Q: The target is a haloacid dehalogenase from Rhodospirillales: MAAGRYDAVLCDLLTGLLNSWDLWDAAAGGEAPGRRWRMAYLRVTFAQPGPYVSYEDLVREAARQEDISEAAVQALFDGYGELRPWPGVAETLTAVQTRGMSVGVVTNCSVALGKKAVAGVGVDFDAVTIAETSGWYKPNPKAYAAGLAALGTTAERTLYVAGSPFDIAGAHKAGMDVFWHNQAGMAPGDGGAPVVMDARTFAPLLGFLN

The starting minibinder is: LLENLTEKEKEFLRAMQEAHEEGKLAKIFDIADDWLDEEEDPEEKRTLAQLFGYFAEALMRYQEEGEPVNMLN

A: All structures and outcomes here come from comparing computer predictions, not from measurements.

Q: Is a candidate with A49→L and R61→K expected to bind worse than the starting design?

A: Yes, it is predicted to be worse, so the start remains the running best. In the binder's third helix, A49 rests against target A47 and P49, while R61 has no consistent partner. Leucine may crowd a spot that suits alanine, but the candidate's placement is too uncertain to tell.

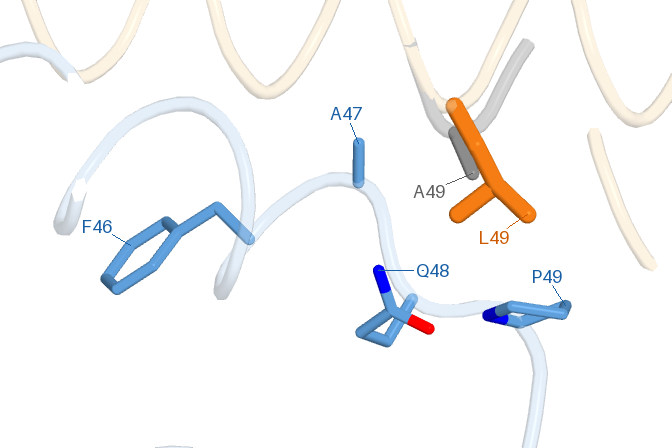
A49→L near target A47 and P49, with the old side chain gray, the new one orange and target residues blue. Only one of the repeated predictions is pictured each time, with dashes for its possible hydrogen bonds; the text counts only contacts that most of the models share.

Q: Do F29→W and E65→Q improve predicted affinity?

A: No, it holds about steady, and neither is kept. Binder F29, in the second helix, lies against target P139, F166 and A169, and binder E65, in the third, forms a salt bridge with target R35. The larger ring and lost charge may be tolerable, though no reliable binding arrangement emerges to confirm that.

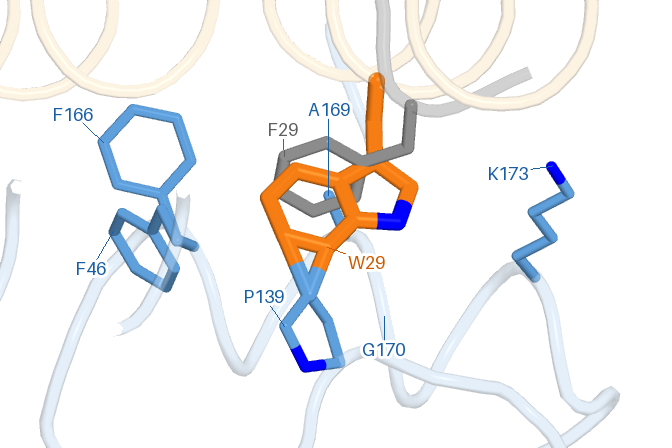
F29→W with target P139, F166 and A169.

Q: Do E57→A, L59→M and E64→Q undermine what the running best does well?

A: Yes, modelled binding weakens, and they are dropped. Along the binder's third helix, E57 pairs with target R43, L59 touches target F166, and E64 pairs with target R35. Removing acids that face arginines could be the cost, but the new contacts are unresolved.

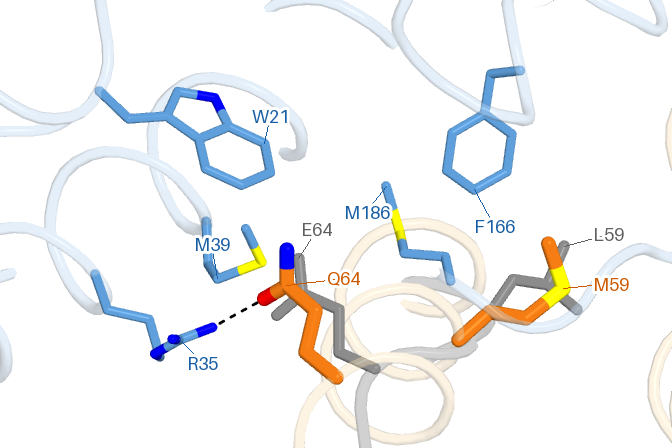
E64→Q and L59→M with target R35, M39 and F166.

Q: What would you anticipate from R61→Y and Q63→F?

A: A large predicted improvement, making this the running best. Both sit in the binder's third helix. Y61 lies against target R35 and M39, where arginine had no lasting contact. Q63 met only target P165, whereas F63 also reaches F166 and M186 and forms a backbone-to-backbone hydrogen bond with A187. The rings probably bury more nonpolar surface, though their separate contributions are unknown.

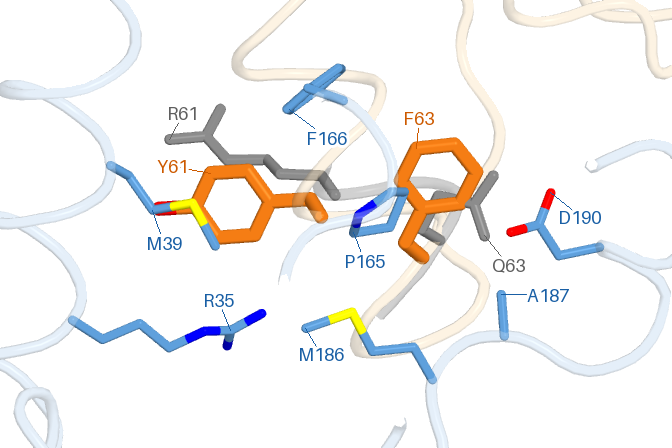
Q63→F and R61→Y with target R35, M39, P165, F166, M186 and A187.

Q: Does the candidate with E57→L and E64→W enhance binding?

A: No, predicted binding falls sharply, and it is set aside. Binder L57 keeps target M39 but loses the salt bridge to R43. Binder W64 touches target R35, M39 and M186, but gives up W21 and the charge pairing with R35. Binder L25 and F63 also leave target F166, and binder Y61 leaves R35. Hydrophobic bulk seems a poor substitute for polar partners here.

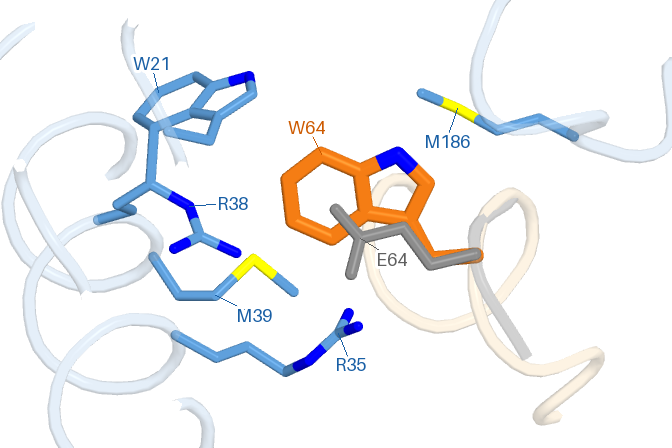
E64→W with target W21, R35, M39 and M186.

Q: Is a candidate with L36→N and E65→S worse than the running best?

A: Yes, far worse in the prediction, so neither stays. Binder L36, in the second helix, only grazes target P49, but may support the binder's own fold. Serine at 65 cannot form a salt bridge with target R35, although the earlier candidate with neutral glutamine held level. Without a dependable placement, the cause stays open.

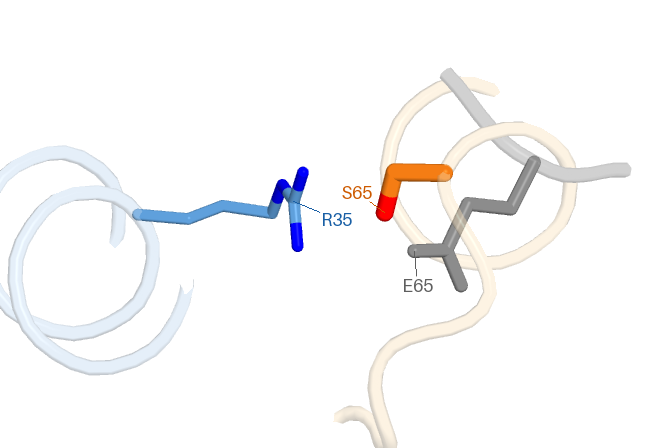
E65→S beside target R35.

Q: Does affinity improve with L36→V and E57→Y?

A: No, computed affinity drops steeply, and both are discarded. Valine shortens binder residue 36, while tyrosine replaces the acid facing target M39 and R43 with a bulky ring. Either might disrupt the fit, but the model cannot settle where this candidate sits.

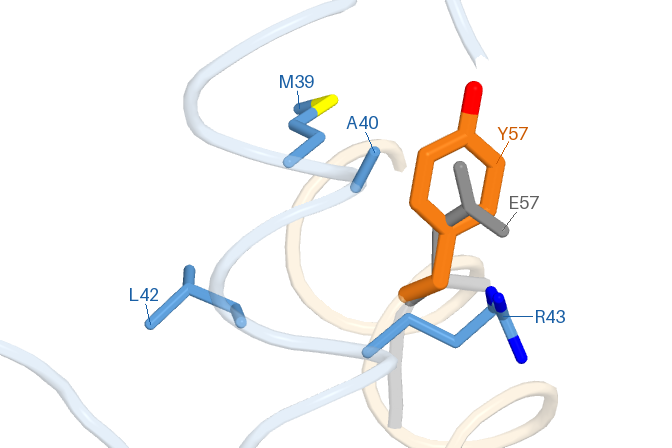
E57→Y with target M39 and R43.

Q: Do A26→S and E57→Q undermine the running best?

A: No, they are predicted to build on it, and both carry forward. In the binder's second helix, S26 brushes target A169 just as alanine did. Binder Q57 stays against target M39 and R43, with a hydrogen bond to R43 replacing the salt bridge. This suggests that a polar group of the right length serves without a charge, though S26 may also contribute.

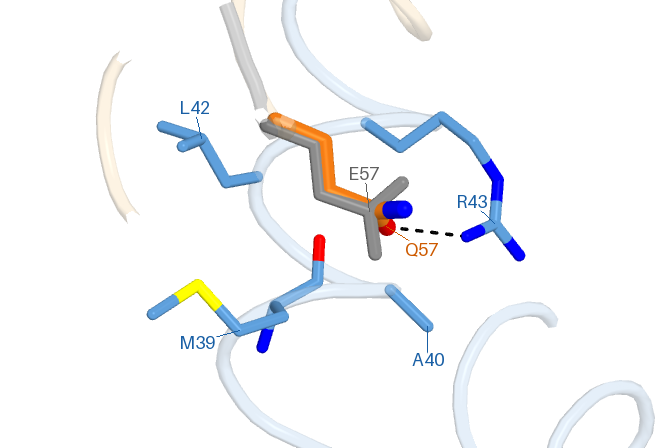
E57→Q with target M39 and R43.

Q: What outcome would you expect from G23→S and S26→I?

A: A large decline in modelled binding, leaving the running best unchanged. Binder G23 sits in a loop skimming target D190 and G192, and binder S26 lightly meets target A169. Glycine allows backbone shapes that serine disfavors, and isoleucine needs more room, but these are guesses because the new arrangement is uncertain.

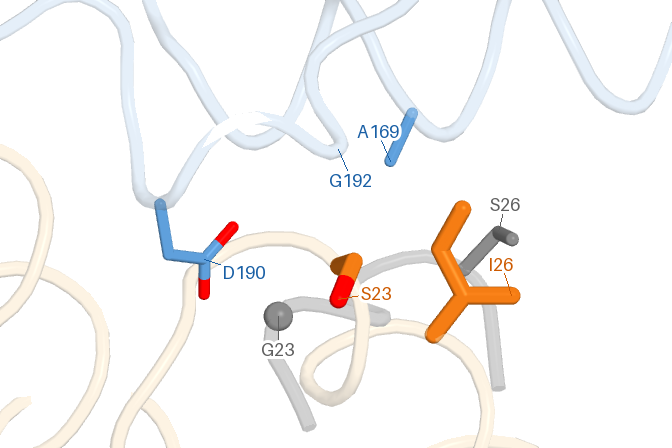
G23→S and S26→I, overlaid on the earlier design's pose, with target A169, D190 and G192.

Q: Do H20→R and E64→D enhance binding?

A: No, they greatly reduce it in the prediction and are not kept. Residue 20, in the binder's first helix, only skims target D190 either way. Binder E64 forms salt bridges with target R35 and R38 and lies against M39 and M186, whereas D64 retains only the R35 pairing. Binder Q57 gains a hydrogen bond to the backbone of target M39, apparently too little to compensate. Reach seems to matter at 64 as well as charge.

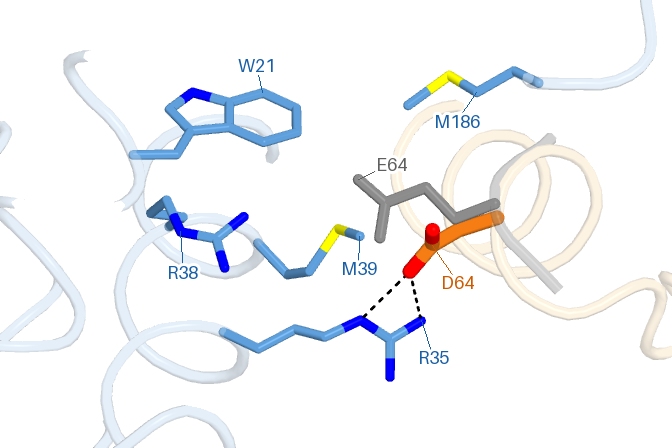
E64→D with target R35, R38, M39 and M186.

Q: Is the candidate with F29→Y and A56→D worse at binding?

A: Yes, it is predicted to be much worse, and it is dropped. Binder F29 nestles among target F46, P139, F166 and A169, and binder A56, in the third helix, also touches F46. Burying a hydroxyl or a charge against this nonpolar patch is plausibly costly, though no trustworthy placement shows it.

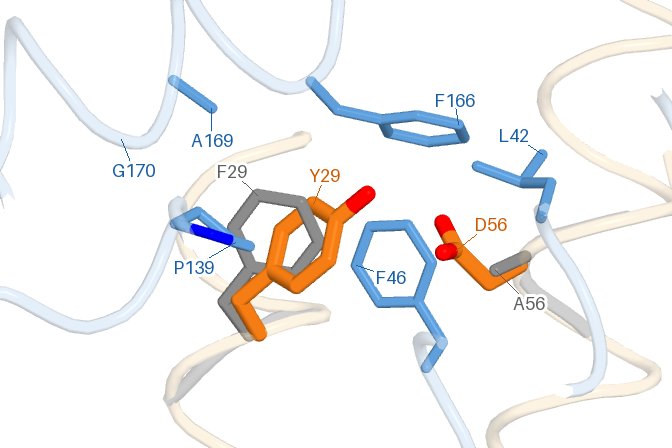
F29→Y and A56→D, overlaid on the earlier design's pose, with target F46, P139, F166 and A169.

Q: Do Q57→F and E64→K improve affinity?

A: No, predicted affinity falls a long way, so the running best stands. Phenylalanine cannot keep binder Q57's hydrogen bond to target R43, and lysine puts a positive charge where binder E64 met target R35 and R38. Repulsion is a reasonable inference, but the new contacts cannot be established.

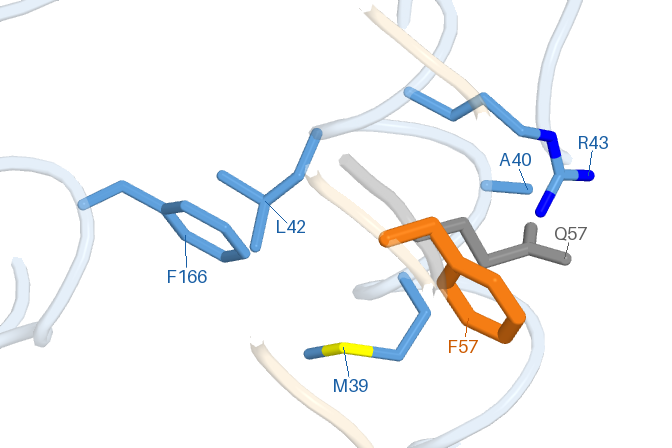
Q57→F with target M39 and R43.

Q: Do L25→E and Q50→K undermine the running best?

A: Yes, computed binding is weaker, and neither is retained. Binder L25, in the second helix, covers target P165, F166 and A169, while E25 merely grazes the target loop from G189 to G192. Binder residue 50, in the third helix, brushes target A47 either way. Binder F63 regains its backbone hydrogen bond with target A187, but the lost nonpolar contact probably outweighs that.

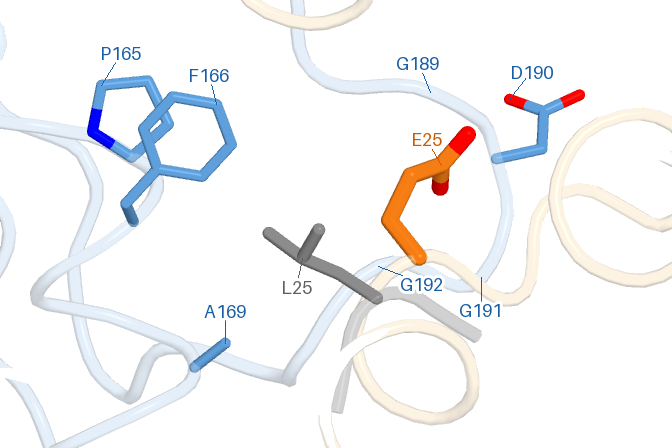
L25→E with target P165, F166, A169 and the G189 to G192 loop.

Q: What would you anticipate from Q57→L and E65→Y?

A: A steep predicted decline, so both are left behind. Leucine removes the binder's hydrogen-bonding partner for target R43, and tyrosine removes an acid paired with target R35. The placement is unreliable, but the result fits the other candidates with hydrophobic residues at 57.

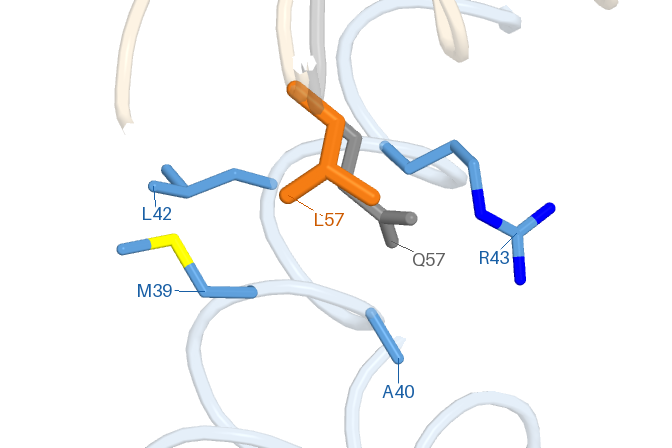
Q57→L with target M39 and R43.

Q: Does the candidate with A32→K, M60→Q and E65→D enhance binding?

A: Yes, predicted binding is enhanced, and it becomes the running best. Binder residue 32, in the second helix, has no stable target contact before or after. In the third helix, Q60 keeps methionine's contacts with target M39, L42 and F166 but loses M186, and D65 keeps the salt bridge to target R35 with less packing. Elsewhere, binder A56 gains target F166, and binder F63 recovers M186 and the A187 backbone bond, while binder D33 loses its salt bridge to target K173. The helix may settle more favorably, but no single mutation can be credited.

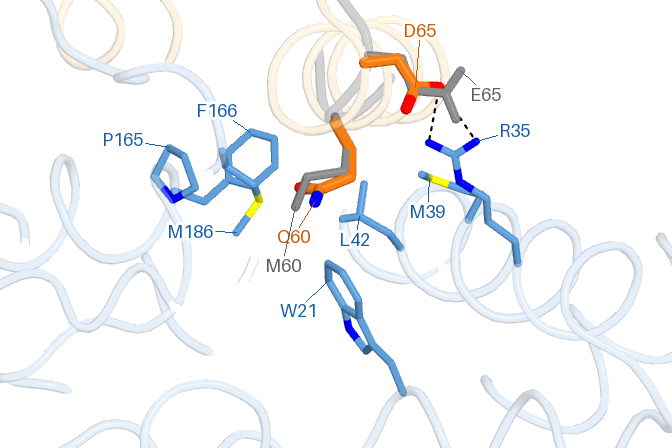
M60→Q and E65→D with target R35, M39, L42, F166 and M186.

Q: Which design is best overall?

A: That last candidate, which has a confidently modelled interface and is predicted to bind far better than the start. It carries A26→S, A32→K, E57→Q, M60→Q, R61→Y, Q63→F and E65→D: LLENLTEKEKEFLRAMQEAHEEGKLSKIFDIKDDWLDEEEDPEEKRTLAQLFGYFAQALQYYFEDGEPVNMLN

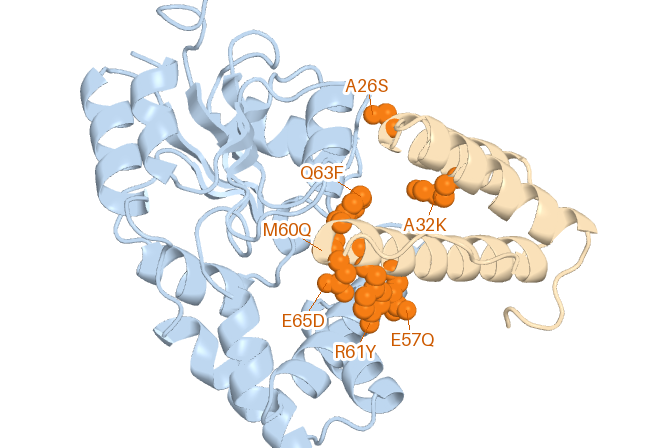
The final complex, with the target pale blue, the binder pale orange and side chains that differ from the start as orange spheres.

Q: What does this target want from a binder?

A: The predictions favor nonpolar cover for target F46, P165, F166 and A169, supplied by binder L25, F29, F52, A56, L59 and F63. Aromatic rings at binder 61 and 63 together bring the largest gain, while small residues at 23, 49 and 56 appear to suit close approaches.

The target's basic residues favor polar partners: binder Q57 for R43, a full-length glutamate at 64 for R35 and R38, and an acid at 65 for R35, with binder D30 meeting K173. Binder Q60 fits against target M39, L42 and F166.

The predictions argue against charges at binder 25 or 56, hydrophobic residues at 57, and shortening, enlarging or reversing the charge of E64. Because every candidate combines mutations, each of these single-position preferences remains an inference.